# Designing a nanobody against a BrnT family toxin

The target, a BrnT family toxin from Eggerthellaceae: MRFEYDQAKSKANLEKHGIDFEEGQRLWGDRNYIQFLVRCRGEERHGILARYGGAVWLAVITYRGSRTRIISIRKATAKEVSIYDKANNR

The starting nanobody (both chains are numbered sequentially, with no antibody scheme): QVQLVESGGGLVQAGGSLRLSCAASGSSSIAVASGWYRQAPGKQRELVATIGQYGETLYADSVKGRFTISRDNAKNTVYLQMNSLKPEDTAVYYCRHLFVYGLNPREYWGQGTQVTVSS

Backbone model:
């Protein structure tokens, strides 16, 4: 999988949420991650819920050709952790 | 509006096989998880098998090695191959599909299909 992102947004994400988009690529190492549509208007955006470093994270992405563009990453809310757990029945 | 269509249940002798299928229609999204659950009379509904978006499976201990769950994403369909059936497998089997739309989980259940295993 090939990633791209805006460097300034990655830096801001690290400052705000404690993870930059380089480290955030490790979310795709969770064999139990789930992907779902979060916005269908205009350029489609997808949500990724994945476990990393003892926490569940939500990434928002879009696809640009063969590249995956990372838009934002933050820790999942309790509701979003519940979605991840329910999808993985664990 | 999502609709689930179950098929494949019935009466079978112990040691026999059945294949259940459950197709979801009315969704443009692929389910993030699907599964089979069963309920025998007087008992609570229990997990039989689940399959994740990328093919990861989980089985109840009582069915490991005998049952196989699979999915066809193009048809939004989940299957349960049940081999070496035992009378203890007699139950109503329910399929489940979990979809997530804009961070809103939507869980759909089938109406159930009876599986009866005679000795």

Every structure here, and every judgment that binding rises, falls or holds steady, comes from computation rather than measurement.

## Trial 1: N104->E

For N104->E, the computed verdict is that the mutation is inconsequential. In the binder's CDR3, N104 only grazes the target's K79, whereas glutamate forms a salt bridge with it. An exposed charge pair may gain little over contact with water. N104 stays.

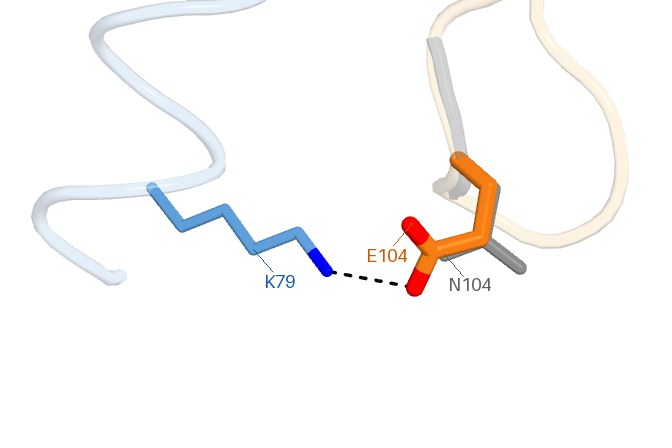
N104->E beside the target's K79, with the old side chain gray, the new one orange and target residues blue. These views use one predicted model apiece and draw its polar contacts as dashes; the discussion ignores those that don't recur across predictions.

## Trial 2: A33->I + T50->V

Once A33->I + T50->V is made, the predicted interaction is undermined. Originally, A33 in CDR1 rests on the target's A87, and T50 in CDR2 on its N89. The variant docks differently, with both new side chains against the target's L37 and isoleucine also reaching E44 and H46. Extra bulk at 33 or a lost hydroxyl at 50 could be responsible. Neither mutation is kept.

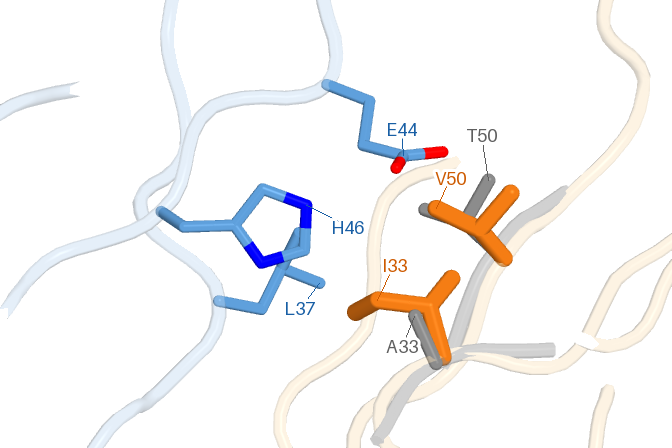
A33->I + T50->V with target residues L37, E44 and H46, the old binder laid onto the new pose.

## Trial 3: T57->S

In modelled binding, the T57->S variant is essentially unchanged. Neither residue at this CDR2 position holds a steady contact with the target, so removing a methyl group probably has little to disturb. T57 remains.

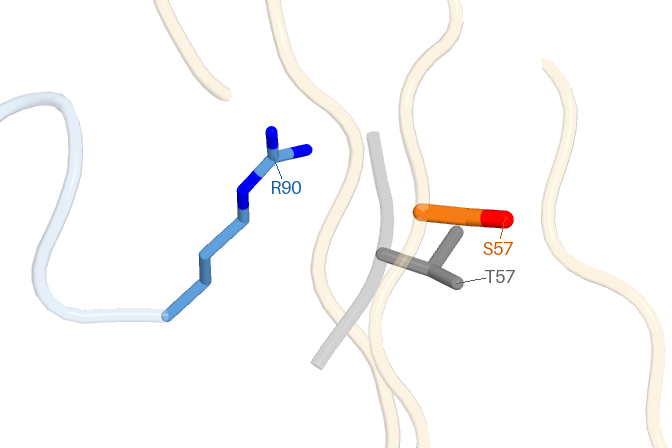
T57->S shown with the target's R90.

## Trial 4: Q53->S + L98->I

Per the model, Q53->S + L98->I probably impairs recognition of the target. Q53 in CDR2 lies against the target's Q35 and hydrogen-bonds to its backbone, while the shorter serine hardly reaches it. L98 in CDR3 covers the target's helix residues K86 and A87, but isoleucine meets the target's Y63 in a different pose. Either change could have unseated the binder, and both are dropped.

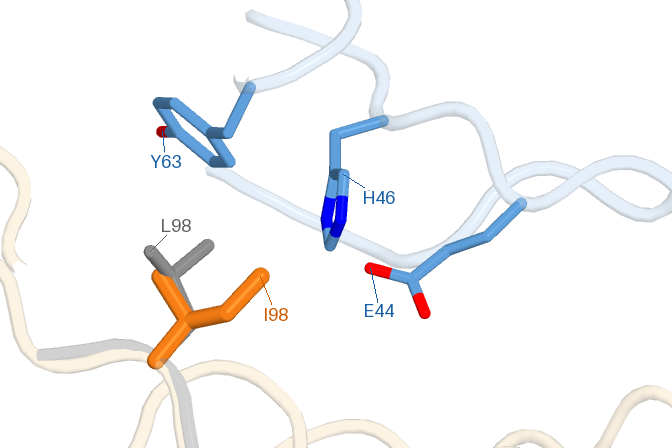
L98->I with target residues E44, H46 and Y63, the old binder laid onto the new pose.

## Trial 5: T50->H

As far as predicted binding goes, T50->H is neutral. Threonine touches the target's N89. Histidine keeps that contact, adds N88 and hydrogen-bonds to the backbone of the target's A87. There is evidently room for a larger polar residue, but the additional contacts bring no clear benefit, so T50 stays.

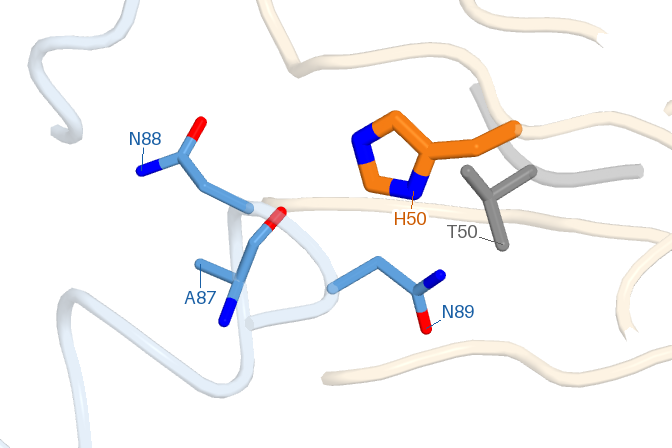
T50->H beside the target's A87, N88 and N89.

## Trial 6: Q53->R + L58->I

Compared with the best design so far, the binder carrying Q53->R + L58->I shows a large loss of predicted affinity. Before these CDR2 mutations, Q53 bonds to the backbone of the target's Q35, and the binder's L58 just brushes the target's N89. Afterward, the model cannot place the binder reliably. Position 53 is the likelier suspect, having more to lose, but the pair does not prove it. Both are discarded.

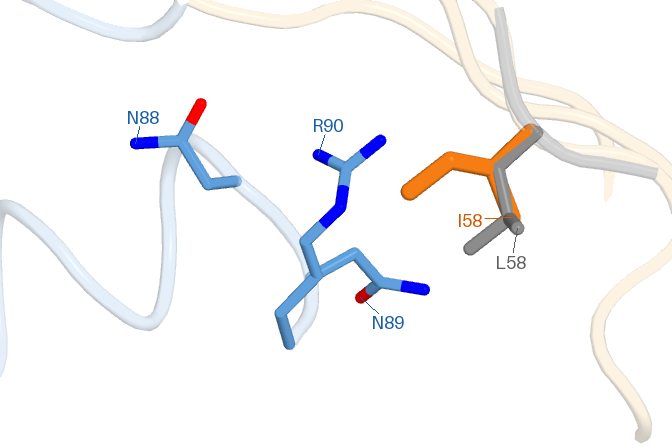
The binder's L58->I near target residues N88, N89 and R90, the variant laid onto the earlier design's pose.

## Trial 7: A33->G + L103->F

For A33->G + L103->F, the computed verdict is favorable. In CDR3, L103 sits against the target's F36, L58 and E80. Phenylalanine keeps all three and also reaches V38, plausibly filling this largely hydrophobic patch more completely. In CDR1, glycine nearly gives up the contact with the target's A87, which the binder's V32 now picks up. The credit cannot be divided from this trial alone. The double mutant becomes the best design so far.

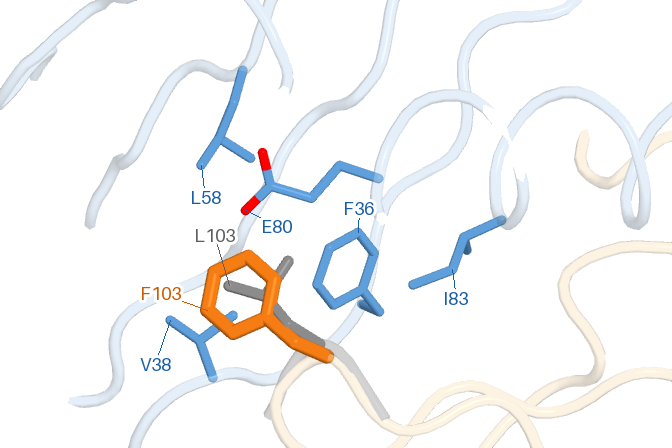
L103->F among the target's F36, V38, L58, E80 and I83.

## Trial 8: Q53->I + F103->L

Once Q53->I + F103->L is made, the predicted interaction is severely weakened. No dependable pose emerges, so there are no new contacts to inspect. Isoleucine cannot reproduce glutamine's side-chain hydrogen bonding at the target's Q35, and leucine removes the ring that lay on the target's F36, V38, L58 and E80. Neither mutation is kept.

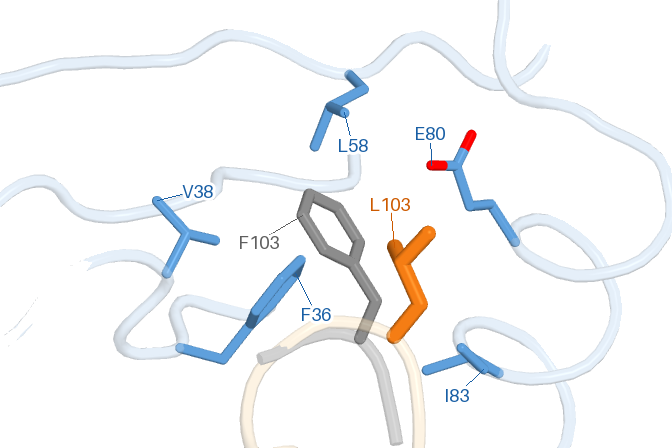
F103->L with the target's F36, V38, L58, E80 and I83.

## Trial 9: F103->L

In modelled binding, the F103->L variant is impaired. Leucine still touches the target's F36, L58 and E80 but falls short of V38. With G33 held constant, this isolates the value of phenylalanine, which stays. The loss is also milder than in trial 8, suggesting that Q53->I did additional harm there.

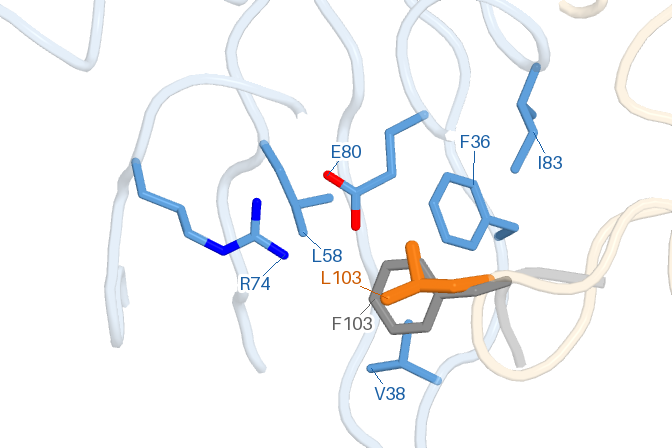
F103->L alone, with target residues F36, V38, L58, R74, E80 and I83.

## Trial 10: V100->M

Per the model, V100->M probably enhances recognition of the target. At this CDR3 position, both side chains lie against the target's F36 and I83, one on a strand and the other on a helix. The binder's F103 meanwhile loses touch with the target's E80. These contacts do not explain the gain, though long, flexible methionine may fit more snugly between the same partners. M100 joins the best design so far.

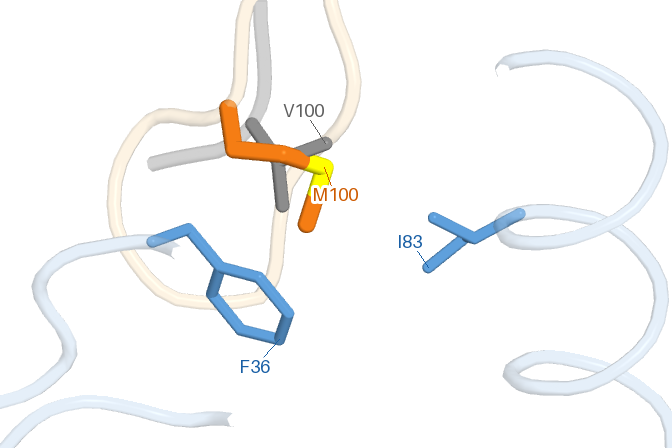
V100->M against the target's F36 and I83.

## Trial 11: Y54->I + M100->A

As far as predicted binding goes, Y54->I + M100->A is highly detrimental. Y54 in CDR2 had rested on the target's Y33, and M100 on its F36 and I83. The variant has no trustworthy pose. Shrinking both side chains probably removes packing at two sites at once, and their separate costs are unknown. Both mutations are rejected.

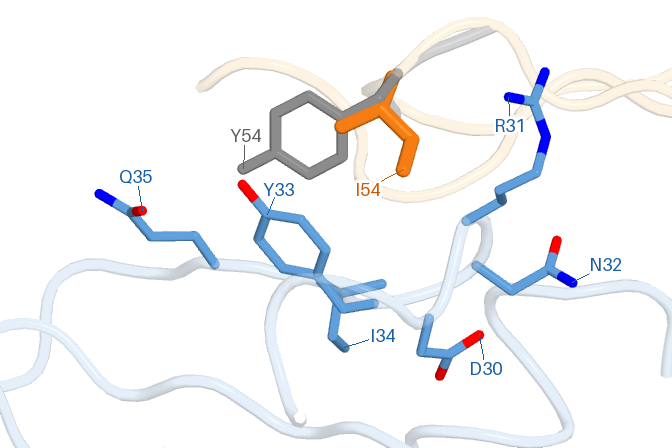
Y54->I near the target's stretch from D30 to Q35, the variant laid onto the earlier design's pose.

## Trial 12: R96->S + L98->M

Relative to the best design so far, the binder carrying R96->S + L98->M shows about the same predicted affinity. In CDR3, R96 hydrogen-bonds to the backbone of the target's K86, while serine makes no lasting contact. Methionine keeps leucine's contacts with the target's K86 and A87 and adds I83. The binder's E107 also regains a salt bridge to K86 that it had in the starting design. Gains and losses may cancel, and the pair is not adopted.

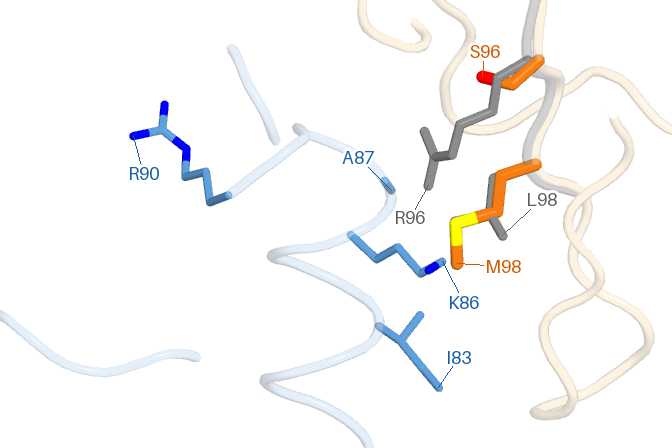
R96->S + L98->M with the target's I83, K86, A87 and R90.

## Trial 13: R96->E

For R96->E, the computed verdict is strongly unfavorable. Glutamate trades arginine's bond to the backbone of the target's K86 for a salt bridge with that lysine, and the pose shifts. The binder's Q53, Y54 and L98 gain contacts, but its V32, T50 and E56 part from the target's A87, N89 and N32, respectively.

Serine was tolerated here, at least alongside M98, so the trouble may lie more in the negative charge than in losing arginine. An attractive charge pair can come with a poorer fit overall. R96 stays.

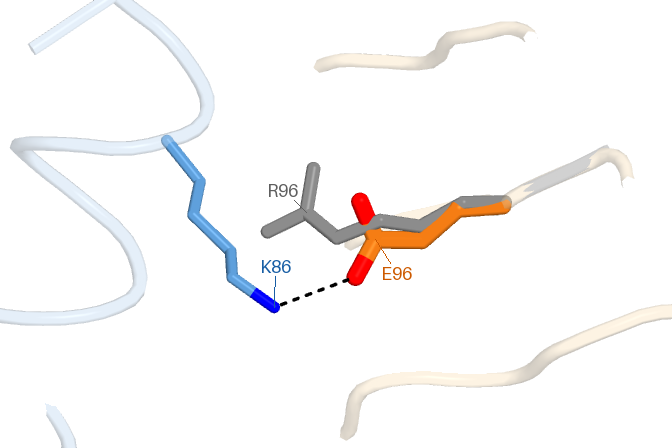
R96->E with the target's K86, the old binder laid onto the new pose.

## Trial 14: F103->S

Once F103->S is made, the predicted interaction is badly undermined. Phenylalanine had covered the target's F36, V38 and L58. The variant adopts another pose, in which serine touches the target's M1 and hydrogen-bonds to its Y33. A small polar residue presumably cannot anchor CDR3 on the hydrophobic patch, so F103 is retained.

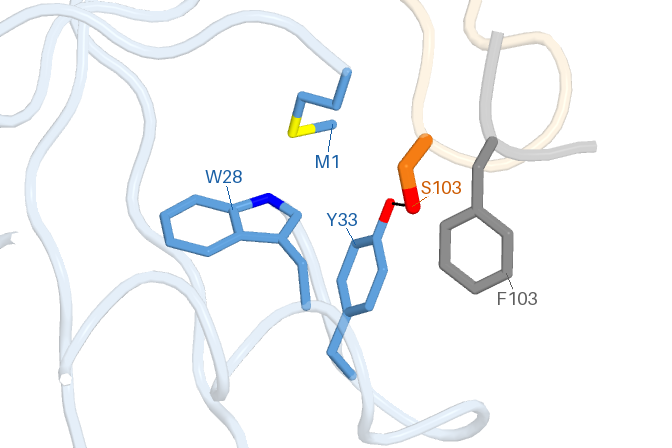
F103->S with target residues M1, W28 and Y33, the old binder laid onto the new pose.

## Trial 15: Y54->R

In modelled binding, the Y54->R variant is improved. Tyrosine simply leans on the target's Y33. Arginine lies against both R31 and Y33 of this target loop and hydrogen-bonds to the backbone and side chain of Y33. Its length and multiple hydrogen-bond donors seem well suited to the site.

Elsewhere, the binder's framework residue Y37 and its R96 gain hydrogen bonds to the backbone of the target's R90, while T50 leaves the target's N89. The benefit may therefore be partly indirect. R54 enters the best design so far.

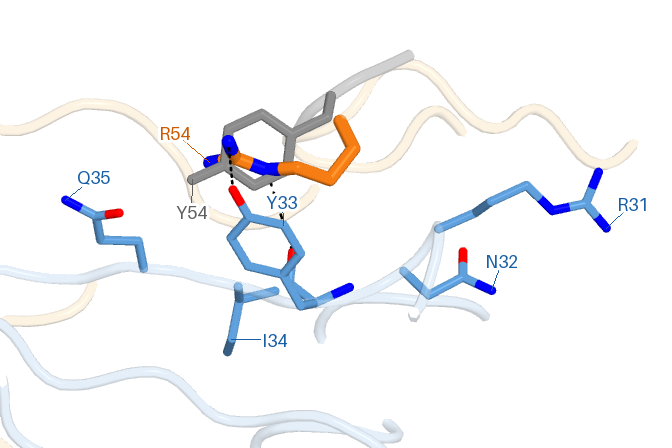
Y54->R beside the target's R31, N32, Y33, I34 and Q35.

## Trial 16: V32->L

Per the model, V32->L probably impairs recognition of the target severely. Both residues at this CDR1 position touch the target's I34 and A87, and the binder's F103 even recovers its contact with the target's E80. The contacts leave the loss unexplained, although the space may be too tight for leucine. V32 stays.

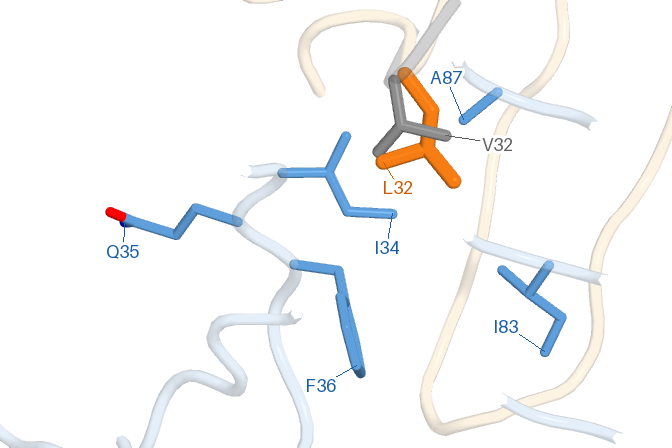
V32->L with the target's I34, Q35, F36, I83 and A87.

## Trial 17: F103->V

As far as predicted binding goes, F103->V is detrimental. Where phenylalanine covers the target's F36, V38 and L58, valine only skims F36, E80 and I83. The binder also loses hydrogen bonds from Y37 and R96 to the target's R90 backbone, and from R54 to its Y33 backbone. Together with leucine and serine, valine suggests that this position needs size as well as hydrophobicity. F103 is kept.

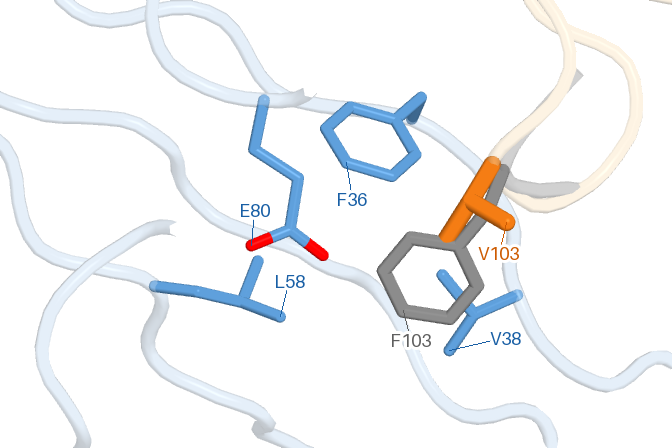
F103->V with the target's F36, V38, L58 and E80.

## What this target wants from a binder

The best design overall comes from trial 15 and carries A33->G + Y54->R + V100->M + L103->F. It is predicted to bind far better than the starting design, with a confidently modelled interface.

Its sequence: QVQLVESGGGLVQAGGSLRLSCAASGSSSIAVGSGWYRQAPGKQRELVATIGQRGETLYADSVKGRFTISRDNAKNTVYLQMNSLKPEDTAVYYCRHLFMYGFNPREYWGQGTQVTVSS

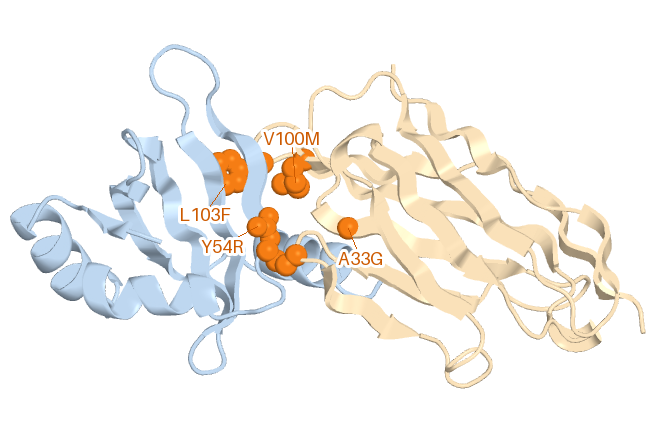
The final complex, with the target pale blue, the binder pale orange and side chains that differ from the start as orange spheres.

The predictions favor a hydrophobic core built from CDR3: a large aromatic residue at 103 over the target's F36, V38 and L58, and methionine at 100 against its F36 and I83. The binder's L98 and P105 extend this packing along the target's helix. In CDR1, valine is preferred to leucine at 32, against the target's I34 and A87. G33 is carried forward, but was never tested alone.

Around that core, the predictions favor polar side chains that reach the target's backbone: R54 to Y33, Q53 to Q35, R96 to K86 and R90, and Y37 to R90. Every variant replacing Q53 fares worse, though each also carries a second mutation.

The changes to avoid, by these predictions, are smaller side chains at binder position 103, leucine at 32 and glutamate at 96. Additional polar contacts from 50 or 104 offer no clear gain, so a new bond alone is a poor guide to a better design.